Scientist: A tryptophan sits on a helix at this site on the Sclerotinia fungal-type protein kinase domain-containing protein.

The target is: MSDFANLLQDLVRVSDNQEVRHETWGFTIYRTAYTGSQDDQRWDILIDAITSSVYNVIMTSPEGTSGSNNEEAQLLWSLFDLDLKVNSTLKDLDMDDLRKTHQEGGSQNGRGCFLLVDQEVLTDVDGKGDYWIKCVQADYKASDYVPRNSRVTQRYFGWLKVKIKKTFELWEKLVMFGELERIAPPTIGGVQVIWDGDSSM

The starting nanobody, our first template, is: QVQLVETGGGLVQPGGSLKLSCAASGSDVDILVMGWYRQAPGKQRELVATMAGDRPKISEDSVKGRFTISRDNAKNTVYLQMNSLKPEDTAVYYCNAITYEGGLRSYWGQGTQVTVSS

Backbone model:
Amino acid sequence: MSDFANLLQDLVRVSDNQEVRHETWGFTIYRTAYTGSQDDQRWDILIDAITSSVYNVIMTSPEGTSGSNNEEAQLLWSLFDLDLKVNSTLKDLDMDDLRKTHQEGGSQNGRGCFLLVDQEVLTDVDGKGDYWIKCVQADYKASDYVPRNSRVTQRYFGWLKVKIKKTFELWEKLVMFGELERIAPPTIGGVQVIWDGDSSM
Amino acid sequence: QVQLVETGGGLVQPGGSLKLSCAASGSDVDILVMGWYRQAPGKQRELVATMAGDRPKISEDSVKGRFTISRDNAKNTVYLQMNSLKPEDTAVYYCNAITYEGGLRSYWGQGTQVTVSS
């Protein structure tokens, strides 16, 4: 069974009476940066880059352009949706504020995560195309991850940095593993590493 | 089986508009997605727009803001409104439908020619 067929299993359901129902997939994205003069333009650049990255992985793969997987690729792409949360009332909210907001009105099938575009993310949108974004675990509880031994460094903080070009792989890994922690690289030397796919496995 | 009939193609000057129509007929199966593809001479067929249920999506960056996809549920018909046409939009436009009939099935129309030239 293809990787696309596996992802579609949760999105397309056939009932006992042969009715077929489908759901969208993707991420809710919260924008919290609103004061920079180029923030709107950089936001648009970033959203277009995310969308193009997902399109290219799904639709330009060898399987997506020929053979039996073409219908699966077309369907999977057609169901992709970004729920963009752009409202000045989100200005400067932190991840815990957003976790509360997401629990009350987060959209669809983000597999327990949402994406965050804050000032740090927008500042790095420089036109060169090598962008990244923050992925946040919606139900993260810090108390679950504070080590009992004070000499042991905490390695997971309920979020990670992700290369935009890996947005589809992020979704795929969340479907496979169900937990953002299993994707996140360990923090090394107190520096958050940007996840650039699972090539180290 | 599903049959797709495209109409609305033709010759138009740059800056002009056309509205393509695709009517689906045939068996009483659920159509999951209807969409528009285009193929220019010597090029690969490319996805332009899809309608999955009530969710329109423009998939080709060069037509974003100029093309709109819509539907008429009573007729199983989708439309592609093409505004501000450019010579680069010249292509055969194909309607496509994806159904579920014990597995995914794809159906294609015969295509309708769109030509944009001064």

Colleague: That is target W77. Every structure and binding effect here is computed, not measured. Each design makes swaps in the binder and is compared with the template, the best design so far.

Scientist: What does R55Q+I98T do?

Colleague: It is predicted to impair binding severely. In CDR2, R55 hydrogen-bonds to target H22 and rests against T24, while I98 in CDR3 lies against target E71 and Q74. The variant cannot be placed reliably, so its contacts are unknown. Losing arginine's reach or isoleucine's nonpolar bulk could be responsible.

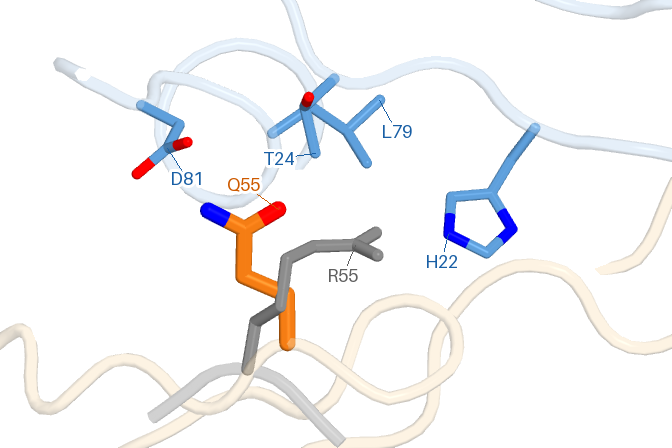
R55Q near target H22, T24 and D81, with the old side chain gray, the new orange and target residues blue. The close-ups each come from a single predicted structure, whose polar contacts are dashed; some don't hold up in repeat predictions, and the text doesn't count them.

Scientist: And L32E+Y100A?

Colleague: Predicted binding is greatly impaired, with no dependable placement. L32 in CDR1 covers target V20 and L75, and Y100 in CDR3 covers target V14 and V20. Adding a charge while removing a ring probably suits this greasy patch poorly.

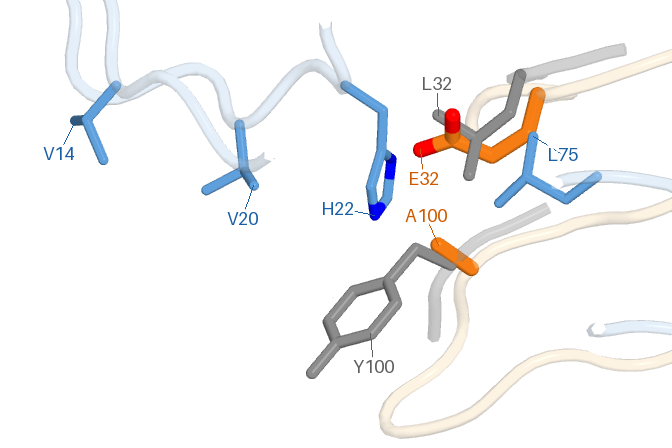
L32E+Y100A beside target V14, V20 and L75.

Scientist: What about A52W alone?

Colleague: That swap is predicted to impair binding sharply. A52 in CDR2 sits against target S78. The new arrangement is uncertain, but an indole likely needs more room than the methyl's niche offers.

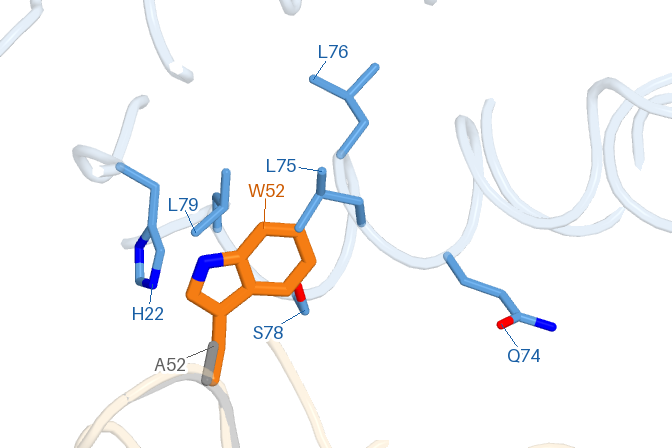
A52W overlaid on the template's pose near target H22, L75 and S78.

Scientist: How does N96F+Y100W+S106T fare?

Colleague: These CDR3 swaps are predicted to impair binding. F96 grazes target Q74 as asparagine does, W100 keeps the contacts with target V14 and V20, and T106 stays against target E71, adding a hydrogen bond. The contacts don't explain the decline.

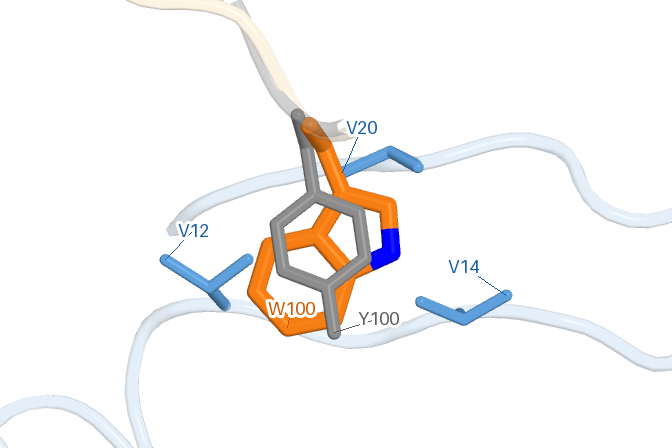
Y100W beside target V12, V14 and V20.

Scientist: And D30S+E101S?

Colleague: A large impairment of binding is predicted, and the binder's position is unresolved. In the template, D30 in CDR1 hydrogen-bonds to the backbone of target V20, while E101 in CDR3 has no lasting contact. Neither swap can be singled out.

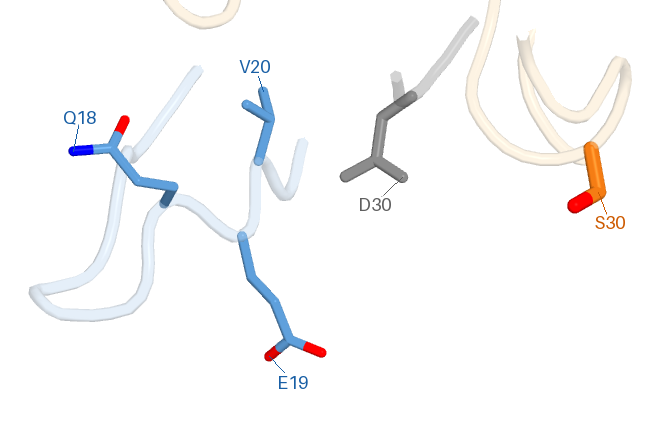
D30S overlaid on the template's pose near target Q18, E19 and V20.

Scientist: What happens with L32E+G53D+K57D?

Colleague: Modelled binding is badly impaired, leaving no trustworthy structure. In CDR2, G53 skims target H22, and K57 lies along target W77, donating hydrogen bonds to the backbone of W77 and F80. Aspartate cannot donate those bonds, and E32 again brings charge to a nonpolar patch.

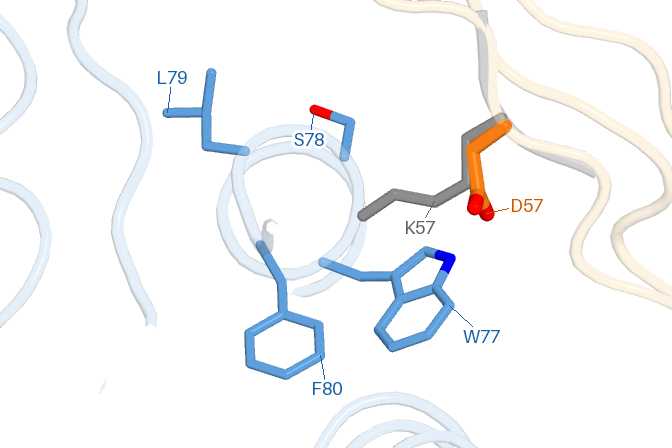
K57D overlaid on the template's pose near target W77 and F80.

Scientist: And K57E+L104H?

Colleague: This pair is predicted to impair binding heavily, and its contacts cannot be read. L104 in CDR3 normally nestles against target E71, E72 and L75. Histidine may be too polar there, and glutamate cannot supply lysine's bonds to the target backbone.

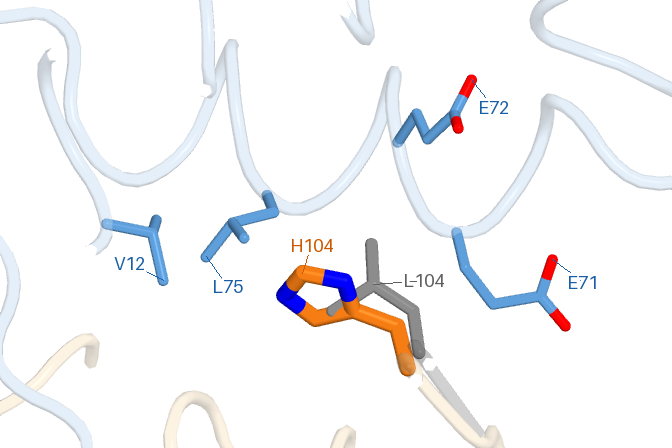
L104H overlaid on the template's pose near target E71, E72 and L75.

Scientist: What of L32Q+S59F+I98Y?

Colleague: The prediction is severely impaired binding, with no settled orientation. S59 in CDR2 touches and hydrogen-bonds to target W77. Rings at binder positions 59 and 98 may crowd the helix, while Q32 makes a hydrophobic contact position polar.

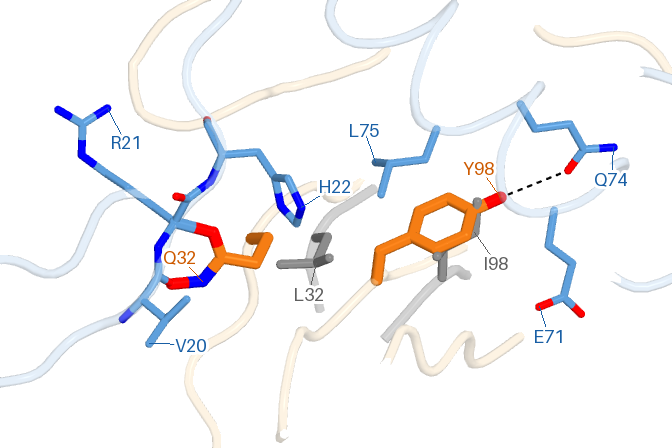
L32Q+I98Y near target V20, E71, Q74 and L75.

Scientist: And G53E+Y100E+S106F?

Colleague: These swaps are predicted to impair binding drastically, and the new contacts are unknown. E53 adds bulk and charge where glycine skims target H22, and E100 puts an acid where tyrosine covers target V14 and V20. F106 replaces a small serine lying against target E71. Misplaced charge or crowding could each contribute.

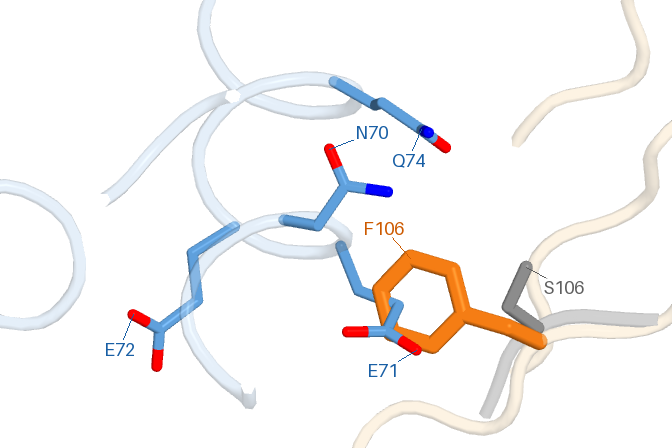
S106F overlaid on the template's pose near target N70, E71, E72 and Q74.

Scientist: What about A52T?

Colleague: It is predicted to improve binding and becomes the template. Where alanine leans on target S78, threonine lightly touches H22, S78 and L79. Binder R55 also gains a hydrogen bond to the backbone of target S78. A modest enlargement may settle the loop where tryptophan would crowd it.

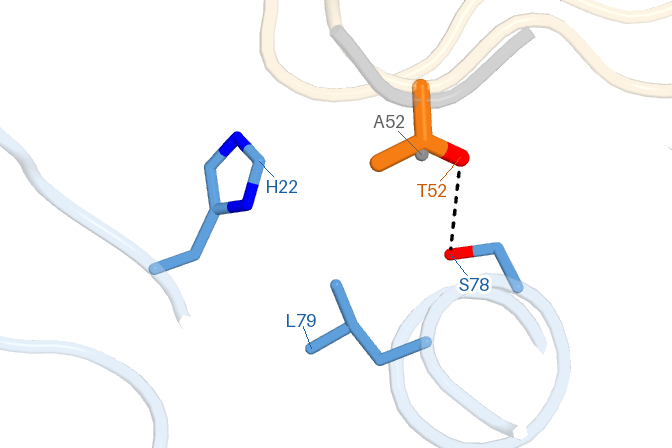
A52T beside target H22, S78 and L79.

Scientist: And S59L+N96L?

Colleague: Binding is expected to be strongly impaired, and no reliable complex emerges. Leucine cannot make S59's side-chain hydrogen bond to target W77, and L96 removes a polar group near target Q74. Either could matter.

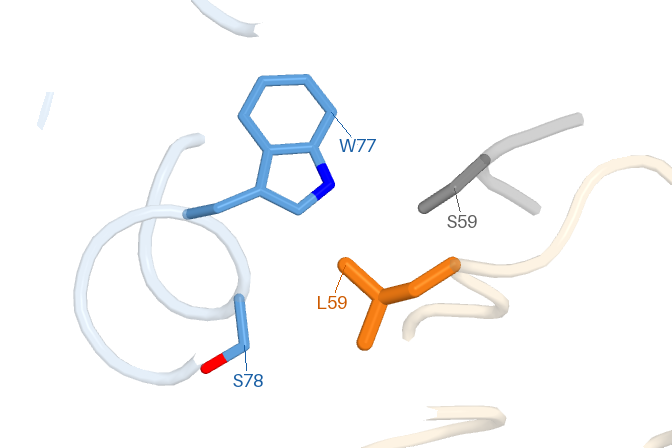
S59L beside target W77 and S78.

Scientist: How does D30S+L32I do?

Colleague: Predicted binding improves, so both swaps join the template. D30, by now only brushing target Q18, E19 and V20, gives way to a serine that bonds to the Q18 backbone and rests on V20. I32 keeps leucine's contacts with target V20 and L75. D30S is therefore tolerated in this setting, though its own contribution is unknown.

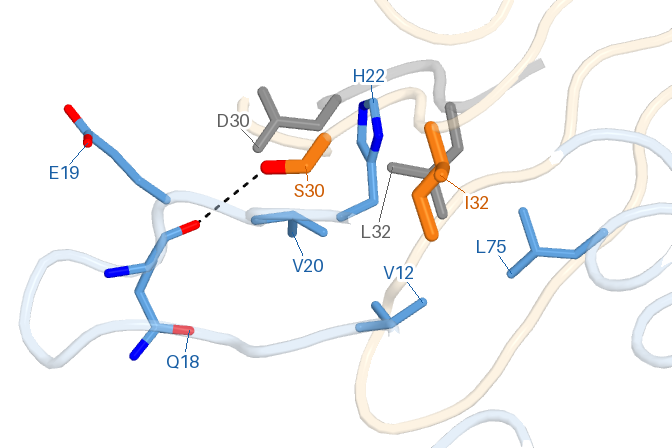
D30S+L32I near target Q18, V20 and L75.

Scientist: And V33A+I58L+S59G?

Colleague: Together they are predicted to improve binding, giving a new template. In CDR1, A33 keeps valine's faint contact with target L75 but not S78. G59 gives up serine's hydrogen bond and only skims target Y55 and W77. Binder position 58, previously without a stable contact, now bonds to W77 through its backbone, while binder K57 loses its bond there. Binder T50 gains packing and a hydrogen bond with target Q74, and R55 reaches target D81. Smaller side chains may let CDR2 reseat against the helix.

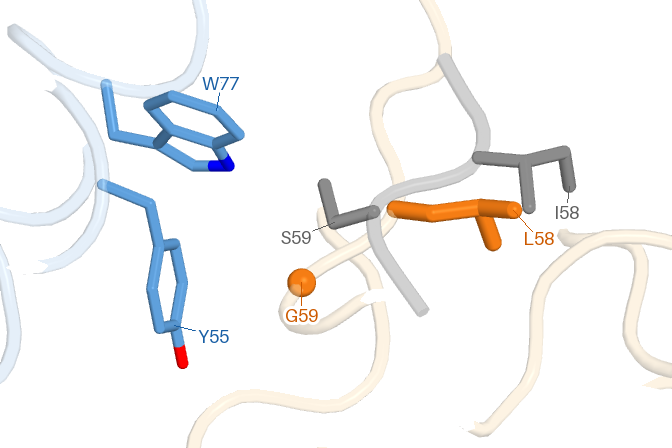
I58L+S59G beside target Y55 and W77.

Scientist: What does T52S do?

Colleague: It is predicted to impair binding. In this template, T52 presses on target H22 and hydrogen-bonds to S78. Serine only grazes those residues and target L75 and L79, and binder I98 loses its packing with L75. Threonine's methyl probably helps hold the fit.

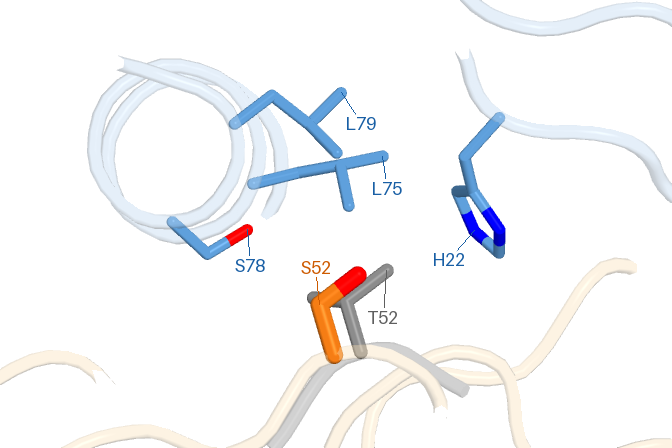
T52S near target H22, L75 and S78.

Scientist: And I32L+G59S+I98V?

Colleague: Computed binding is greatly impaired. L32 keeps target V20 and L75 and adds V12, but V98 merely brushes target E71 and Q74, where isoleucine fits against both and L75. S59 loses glycine's light contacts, binder T50 lets go of target Q74, and L58 loses its bond to target W77. The hold on the helix seems to loosen.

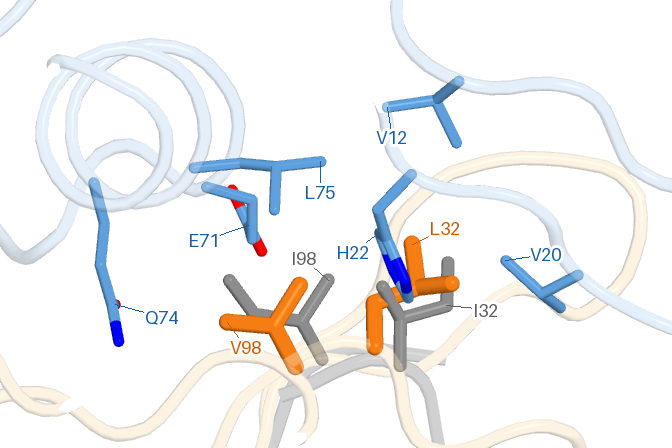
I32L+I98V near target V20, E71, Q74 and L75.

Scientist: What about T50M+T52V?

Colleague: That design is predicted to impair binding severely. Both CDR2 hydroxyls go, along with their bonds to target Q74 and S78. M50 makes only glancing contact with those residues, though V52 sits against target H22 and L75. Binder R55, N96 and I98 also lose contacts with target D81, Q74 and E71, respectively. Nonpolar bulk seems a poor substitute for these hydrogen bonds.

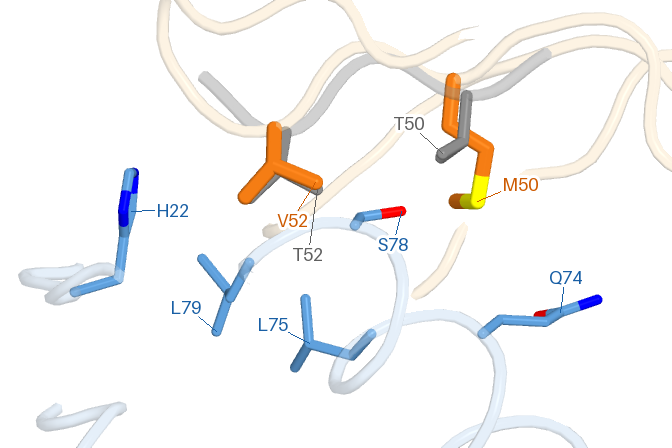
T50M+T52V near target H22, Q74 and S78.

Scientist: Which design comes out best?

Colleague: The one carrying D30S+L32I+V33A+A52T+I58L+S59G, which is predicted to improve binding greatly over the start.

Its sequence is: QVQLVETGGGLVQPGGSLKLSCAASGSDVSIIAMGWYRQAPGKQRELVATMTGDRPKLGEDSVKGRFTISRDNAKNTVYLQMNSLKPEDTAVYYCNAITYEGGLRSYWGQGTQVTVSS

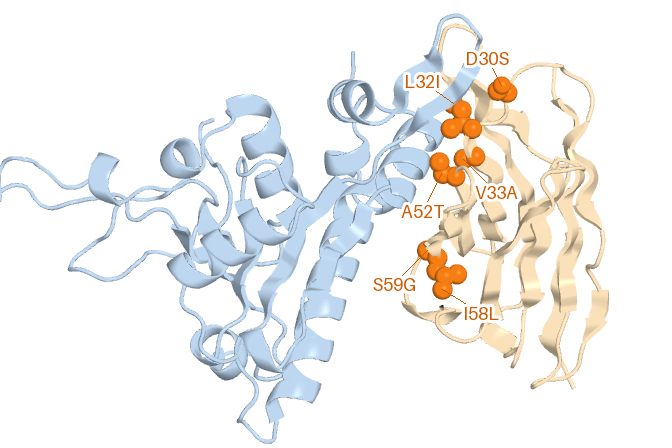
The final complex, with the target pale blue, the binder pale orange and side chains changed from the start as orange spheres.

Scientist: So what does this target want from a binder?

Colleague: The predictions favor hydrophobic side chains at binder I32, I98, Y100 and L104, covering the patch around target V14, V20 and L75. Polar partners border it: binder Y37, T50 and N96 bond to target Q74, S30 to the target's Q18 backbone, and T52 to target S78. Long, basic R55 and K57 reach the target's F80 backbone, with R55 also pairing with target D81. Near target W77, the favored arrangement is a backbone bond from binder L58 beside a tiny G59.

The clearest preference is threonine at binder position 52, where single swaps show alanine, serine and tryptophan faring worse. The combined swaps argue more tentatively against acids at binder positions 53 and 57, polar residues at 32, bulk at 59, and replacing I98 or T50.